The target is a DDE-type integrase/transposase/recombinase from Bacilli, possibly a single domain of it.

Target sequence: MPYKVFLTDITYLPYGSGQWAYLSAVKDGATGEIVAHHFSTSLKINLVYETLDKLNDVIKDMPLMDRYIHSDQGVHYTYPVFQEKVKDMGLFQSMSRRRNC

Starting nanobody, numbered sequentially along the chain: EVQLQASGGGFVQPGGSLRLSCAASGYTSSLKLVGWFRQAPGKEREFVSAIIMFGGGDTYYADSVKGRFTISRDNSKNTVYLQMNSLRAEDTATYYCAPGVTRSSPRLSGEYDYWGQGTQVTVSS

Backbone model:
Amino acid sequence: MPYKVFLTDITYLPYGSGQWAYLSAVKDGATGEIVAHHFSTSLKINLVYETLDKLNDVIKDMPLMDRYIHSDQGVHYTYPVFQEKVKDMGLFQSMSRRRNC
Amino acid sequence: EVQLQASGGGFVQPGGSLRLSCAASGYTSSLKLVGWFRQAPGKEREFVSAIIMFGGGDTYYADSVKGRFTISRDNSKNTVYLQMNSLRAEDTATYYCAPGVTRSSPRLSGEYDYWGQGTQVTVSS
């Protein structure tokens, strides 16, 4: 079912000595389409927070239903401010186990 | 893994134009983001432009090139272009294109040459 399960991760684009650009993206688990994204040169919380704001703009006027967002255990997804935002958007958060296979 | 190869560099007078190409091969369906970078002798590599490879193809530019450079894509040829207009002496550099990668990519661990061969752009009278 579209717009029920979302997958999120960060894509890295290194440039310069020790400098990076980042793409935070949310993909619809059913269709595989990217439904929200944010590009930044900072890996701070705003990278993922702005991505959530864009996702909210996609889903805020849709019928109420249980929706989920899934990620790895990246540090951004464990911050209280991120988890609070997810909850305020009405999403259930899940994270995969540590990468080991 | 996707491979990117930059080409199209050359010698040009100030105010001139060049179009660089970044050809993609290999597993191109995983390509989400392509960036252009440049490095002049004695300077750090710097970001030039990036394009999102999905949806409407959002583009990003460094302030130093905004209004003069245009990044674009041709999905039928798996190629990203950098159109460089109104070139200046300070644009002289080796230009590279690179894919966005995950944190664990061999390109980031140093197992592969992440930057590949660049293409030289020289702006001189």

All structures and effects on binding here are a model's best guesses, computed rather than measured.

Does L33N+A50V leave binding intact?

Prediction: No, it impairs binding severely. In the starting design, our first baseline, CDR1's L33 sits against the target's L13, L23 and F39, and CDR2's A50 also meets F39. The variant cannot be placed reliably on the target. Polar asparagine probably suits this greasy patch poorly, though the bulkier valine could share the blame.

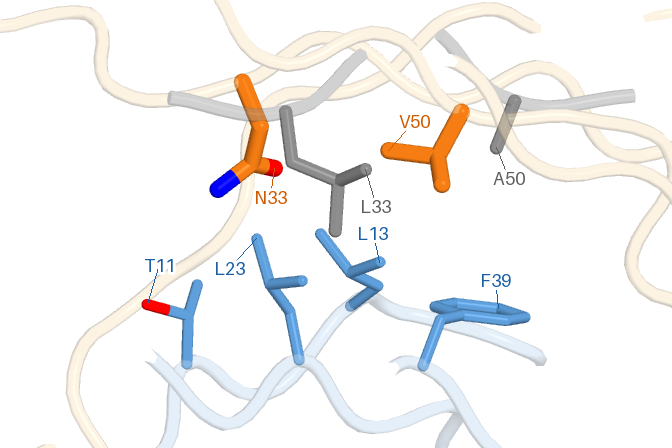
L33N+A50V beside target T11, L13, L23 and F39, with old side chains gray, new ones orange and target residues blue. In every panel, a dashed line is a polar contact in that particular model; the description keeps to bonds found in a majority of the models.

Real talk: is F54Y+G100S bad news for binding?

Prediction: Yes, binding suffers badly. F54 in CDR2 rests on the target's L23, I34 and H37, while G100 in CDR3 grazes target T11, Y12 and L13. Both swaps add a hydroxyl where there may be little room, and no dependable pose emerges.

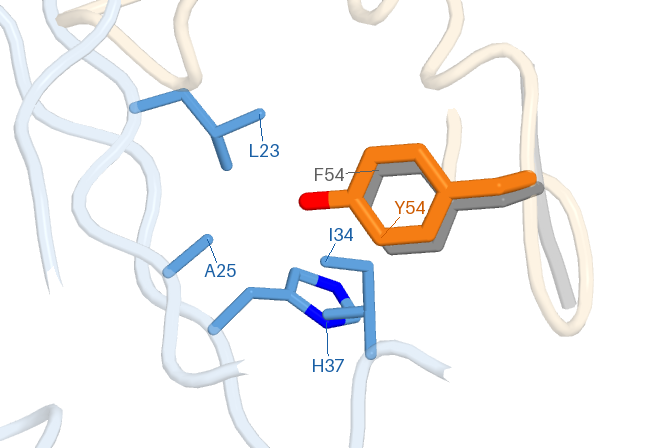
F54Y, laid onto the baseline pose, with target L23, A25, I34 and H37.

Is F54L+G100L a gain or a loss?

Prediction: Seemingly a large loss. The same binder positions now get a purely hydrophobic side chain, and the pose is again uncertain. Greasiness alone doesn't appear to be enough: position 54 may need its flat ring, or position 100 the compactness of glycine.

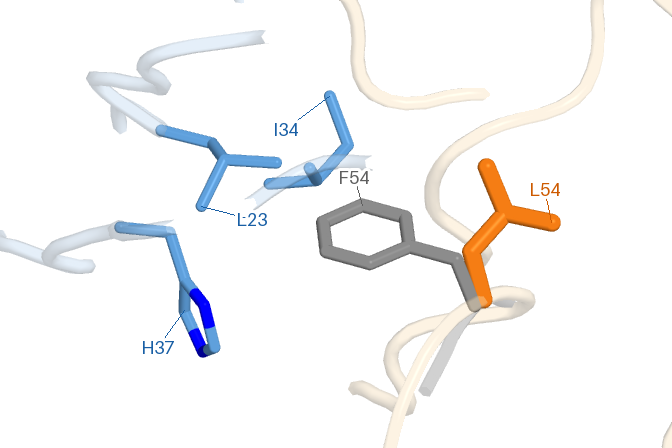
F54L, laid onto the baseline pose, with target L23, I34 and H37.

Does binding survive M53R+S104G+P106V?

Prediction: It weakens. Neither M53 in CDR2 nor S104 and P106 in CDR3 hold a steady contact with the target, so contacts don't explain why the variant has no settled pose. Adding a glycine and removing a proline might loosen the loop.

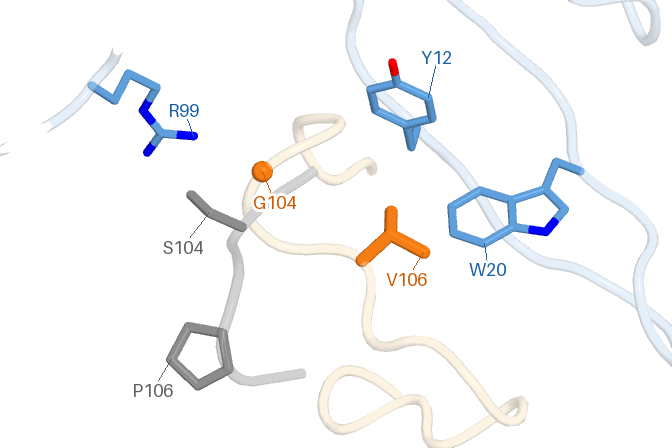
P106V and S104G, laid onto the baseline pose, with target Y12, W20 and R99.

Is F54L+S104Y bad news?

Prediction: Yes, binding drops. The binder gives up the ring that lies against target L23, I34 and H37, and adds one at a CDR3 position with no stable contact. The model finds no convincing placement, so there is no sign that the new tyrosine compensates.

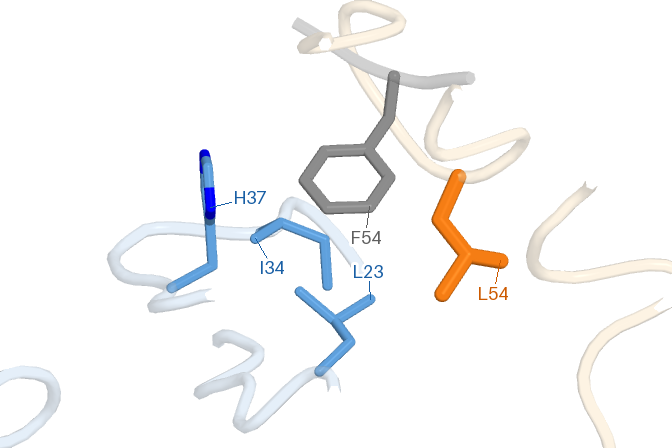
F54L with target L23, I34 and H37.

Would you call L33V+R103W+Y114M a gain or a loss?

Prediction: Seemingly a loss. Valine shortens the binder's reach toward target L13, L23 and F39. In CDR3, tryptophan replaces an arginine that leans on and hydrogen bonds to target Y12, and methionine replaces a ring resting on target P14. The pose becomes unreliable, and any of the three could be responsible.

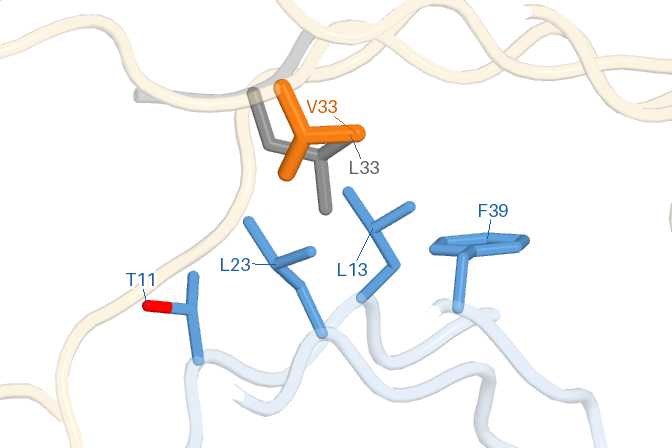
L33V with target T11, L13, L23 and F39.

Does K32R+S105Y leave binding intact?

Prediction: Yes, and it improves it. K32 in CDR1 forms a salt bridge with the target's D9, and arginine keeps it, despite coming close to the target's positively charged K27. CDR3 position 105 has no lasting contact before or after. Arginine's broad charged tip may pair better with aspartate, but the contacts don't settle which swap helps. Both enter the baseline.

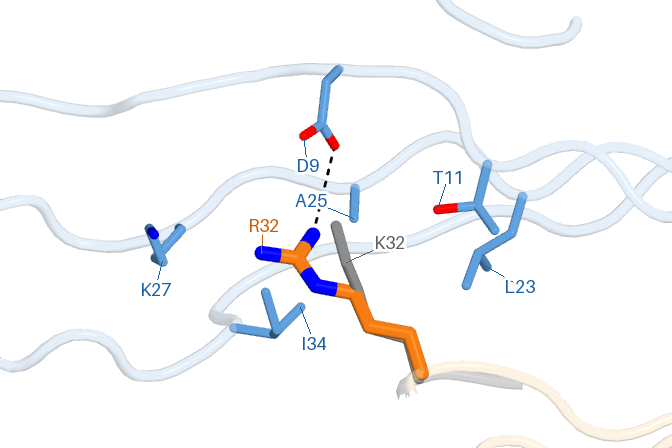
K32R with target D9, T11, L23, A25, K27 and I34.

Honestly, is R32S+L33M bad news for binding?

Prediction: Yes, binding suffers. Short, neutral serine cannot form the salt bridge to target D9. Next door, a more flexible methionine replaces the leucine that now meets target T11, L13 and F39. With no trustworthy pose to inspect, the missing charge is only a plausible culprit.

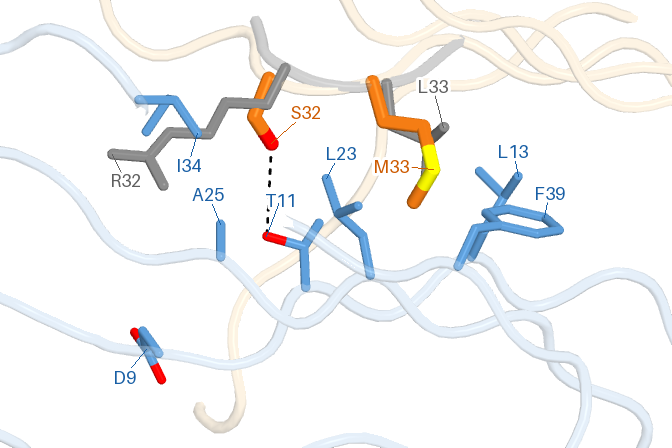
R32S+L33M with target D9, T11, L13, L23, A25, I34 and F39.

Is L33I+T102L a gain or a loss, then?

Prediction: Seemingly a gain. I33 keeps hold of target L13 and F39 but lets go of T11, and binder A50 slips off F39. In CDR3, T102 only brushes target D9, I10 and T11, and leucine extends that light touch to Y12. Isoleucine preserves the size and greasiness of the old side chain, but these contacts don't clearly explain the improvement. Both swaps carry forward.

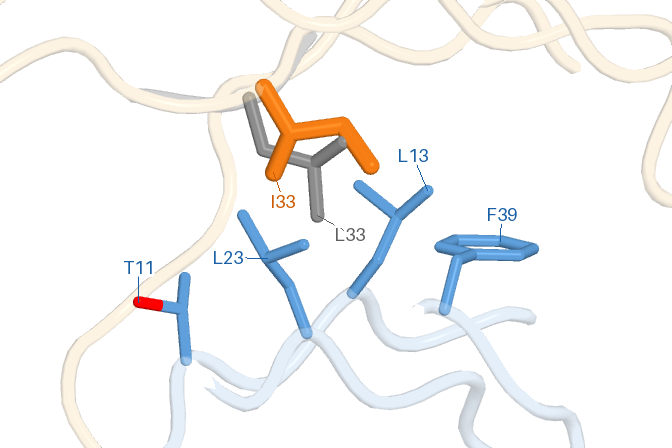
L33I with target T11, L13, L23 and F39.

Does binding hold up under G100E+Y114L?

Prediction: No, it falls sharply. Glutamate puts bulk and charge where the binder's glycine skims target T11, Y12 and L13, while leucine removes the ring against target P14. Either change could unseat CDR3, and the model cannot settle on a pose.

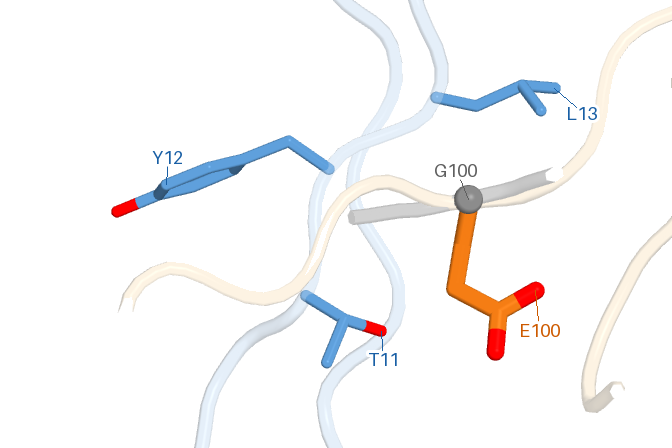
G100E with target T11, Y12 and L13.

Is V101H+R103S bad news?

Prediction: Yes, binding suffers heavily. V101 in CDR3 makes a backbone-to-backbone hydrogen bond with target Y12 and nestles against it, and binder R103 leans on the same tyrosine. The variant has no reliable placement. Histidine could in principle keep the backbone bond, but valine favors the extended shape such pairing often needs, and serine offers little packing surface.

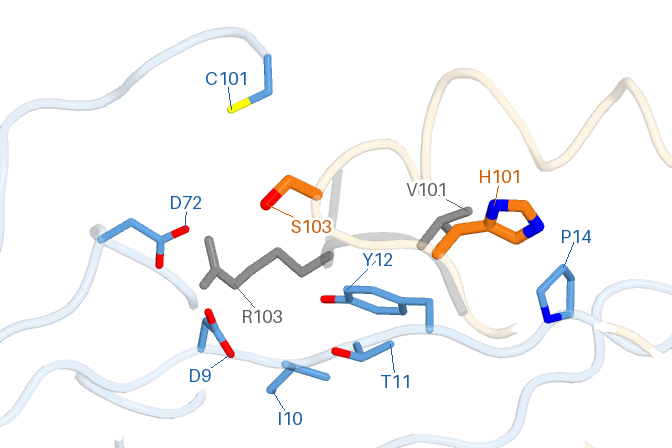
V101H+R103S with target D9, I10, T11, Y12, P14, D72 and C101.

Is F54L+S109N a gain or a loss, in your view?

Prediction: Seemingly a large loss. L54 keeps target I34 but loses L23 and H37, while CDR3 position 109 stays without a steady partner. Elsewhere, binder F47 picks up target F39 and binder D58 presses against H37, but binder F37 leaves target P14. Leucine apparently cannot span the patch that phenylalanine covers.

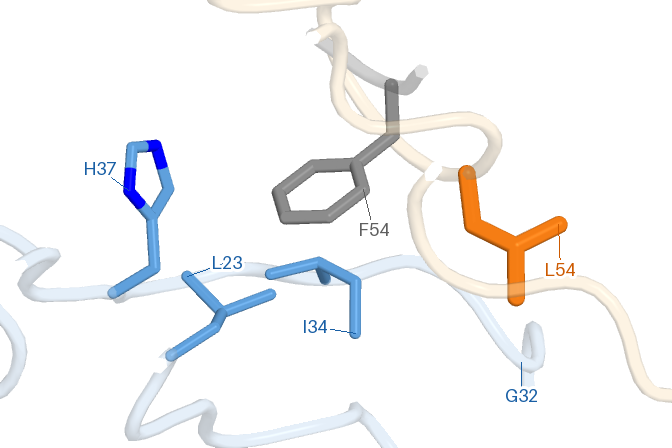
F54L with target L23, G32, I34 and H37.

Does T28I+F54Y leave binding intact?

Prediction: No, it impairs binding. Position 28 in CDR1 makes no steady contact with either side chain. Y54 still lies on target L23 and I34 but loses H37, which suggests that even an added hydroxyl disturbs the ring's fit.

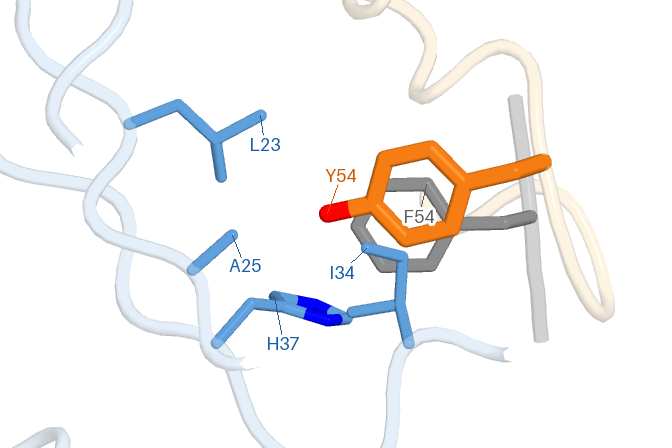
F54Y with target L23, A25, I34 and H37.

Real talk: is G100Q+L102P+Y105S bad news?

Prediction: Yes, binding declines. Q100 extends the binder's faint contact with target T11, Y12 and L13 to P14. P102 settles against target D9, binder I33 gains target L23, and position 105 still has no firm contact. These additions don't explain the decline. The cost may lie in CDR3's shape, since the variant both loses a glycine and gains a proline.

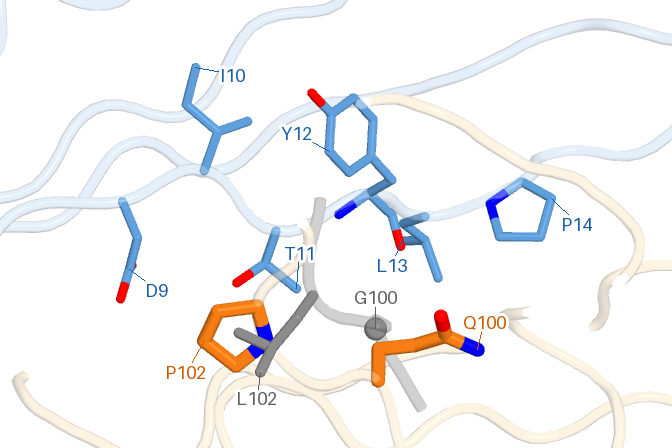
G100Q and L102P with target D9, I10, T11, Y12, L13 and P14.

Would you call P99S+V101W a gain or a loss?

Prediction: Seemingly a large loss. P99, near the base of CDR3, only skims target L13, but its rigidity may help position V101 for backbone pairing with target Y12. The variant removes that constraint and puts a much larger side chain at the pairing site. No credible pose results.

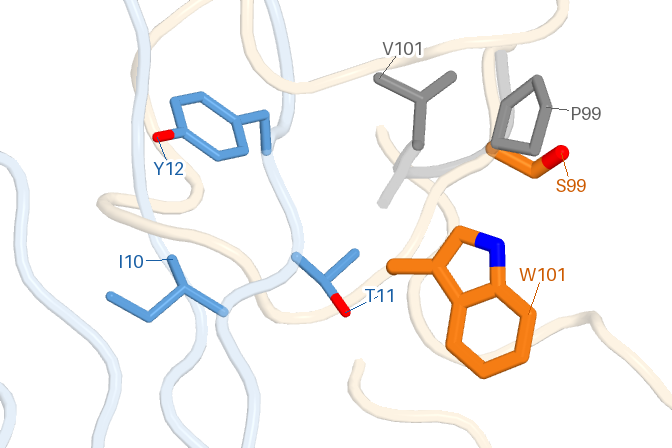
P99S+V101W, laid onto the baseline pose, with target I10, T11 and Y12.

Does binding survive F54L+Y105R?

Prediction: It takes a heavy hit, and the pose becomes uncertain. Binder Y105 has no stable contact to lose, whereas F54 covers target L23, I34 and H37. F54L has now fared poorly alongside several different swaps, which points to the missing ring, although it is never tested alone.

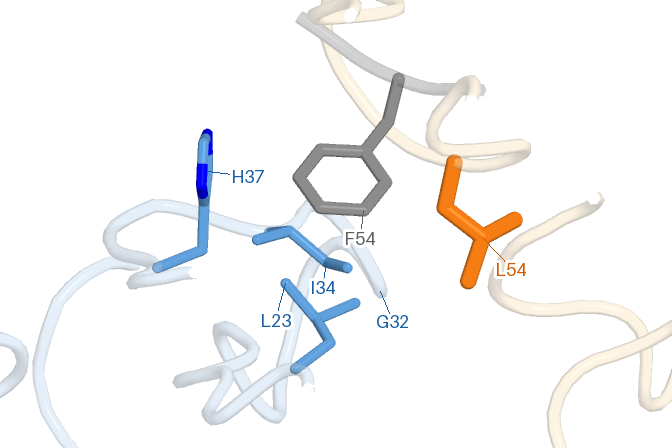
F54L with target L23, G32, I34 and H37.

Is R103L+P106R+L108R bad news for binding?

Prediction: No, good news: binding rises. All three swaps are in CDR3. Where R103 only leans on target Y12, L103 fits against I10, Y12 and L43 and adds a backbone hydrogen bond to I10. R106 reaches target Y12, where proline had no steady contact, and position 108 has no firm partner before or after.

Elsewhere, binder R32, I33 and L102 gain target I34, L23 and D9 respectively, while binder F37 loses target Y15. A leucine tucked among hydrophobic neighbors, with more backbone pairing, is a likely explanation, though no swap is isolated. All three join the baseline.

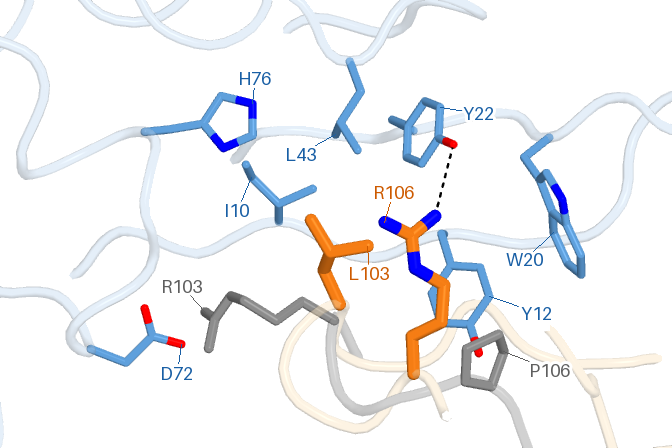
R103L and P106R with target I10, Y12, W20, Y22, L43, D72 and H76.

Is R32Y+G110N a gain or a loss?

Prediction: Seemingly a large loss. Y32 still touches target I34 but gives up the salt bridge to D9, and escaping the like charge of target K27 doesn't appear to compensate. In CDR3, N110 loses glycine's light touch on target W20. Binder I33 also leaves target L23, and binder Y112 leaves target Y12 and P14, so the damage extends beyond the swapped positions.

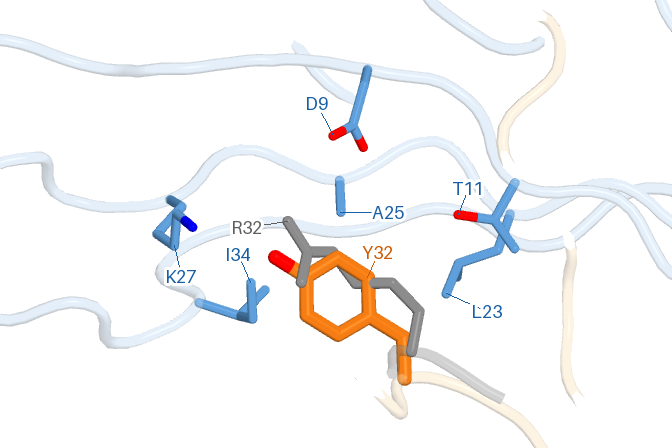
R32Y with target D9, T11, L23, A25, K27 and I34.

The best design overall carries K32R+L33I+T102L+R103L+S105Y+P106R+L108R. It is predicted to bind far better than the start, and its modelled interface is moderately confident.

Final sequence: EVQLQASGGGFVQPGGSLRLSCAASGYTSSLRIVGWFRQAPGKEREFVSAIIMFGGGDTYYADSVKGRFTISRDNSKNTVYLQMNSLRAEDTATYYCAPGVLLSYRRRSGEYDYWGQGTQVTVSS

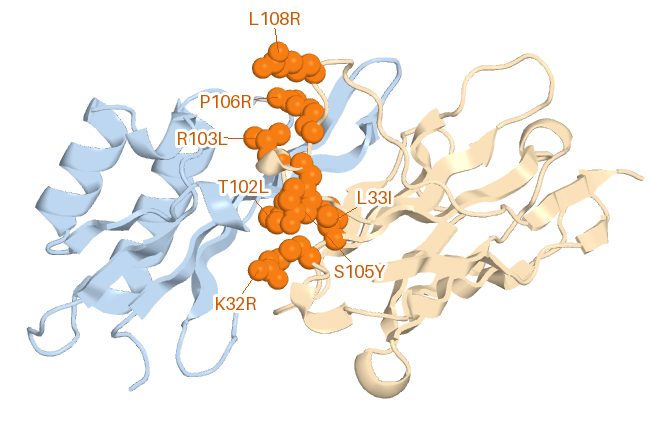
The final complex, with the target pale blue, the binder pale orange and side chains that differ from the start as orange spheres.

So what does this target want? The predictions favor a CDR3 that pairs with the target's backbone, V101 with Y12 and L103 with I10. Medium-sized hydrophobic side chains suit this stretch, with binder L103 reaching target L43 and binder L102 lying against target D9 and T11. Binder R106 and Y112 add cover for target Y12.

They also favor a well-fitted hydrophobic surface over target L13, L23, I34 and F39, centered on isoleucine at binder position 33 and phenylalanine at 54, with support from I52 and Y60. Position 32 does best with a positive charge facing target D9, arginine in the best design. Framework residues F37, F47 and W115 cover the target's L13 to Y15 stretch, while binder E44 and D58 hydrogen bond to target S17 and H37.

On the binder, the predictions argue against a neutral residue at 32, asparagine, valine or methionine at 33, leucine or tyrosine at 54, anything larger than glycine at 100, and bulky rings at 101. Since every variant combines swaps, these are inferences, best supported at positions 54 and 100, where replacements repeatedly accompany weaker predicted binding.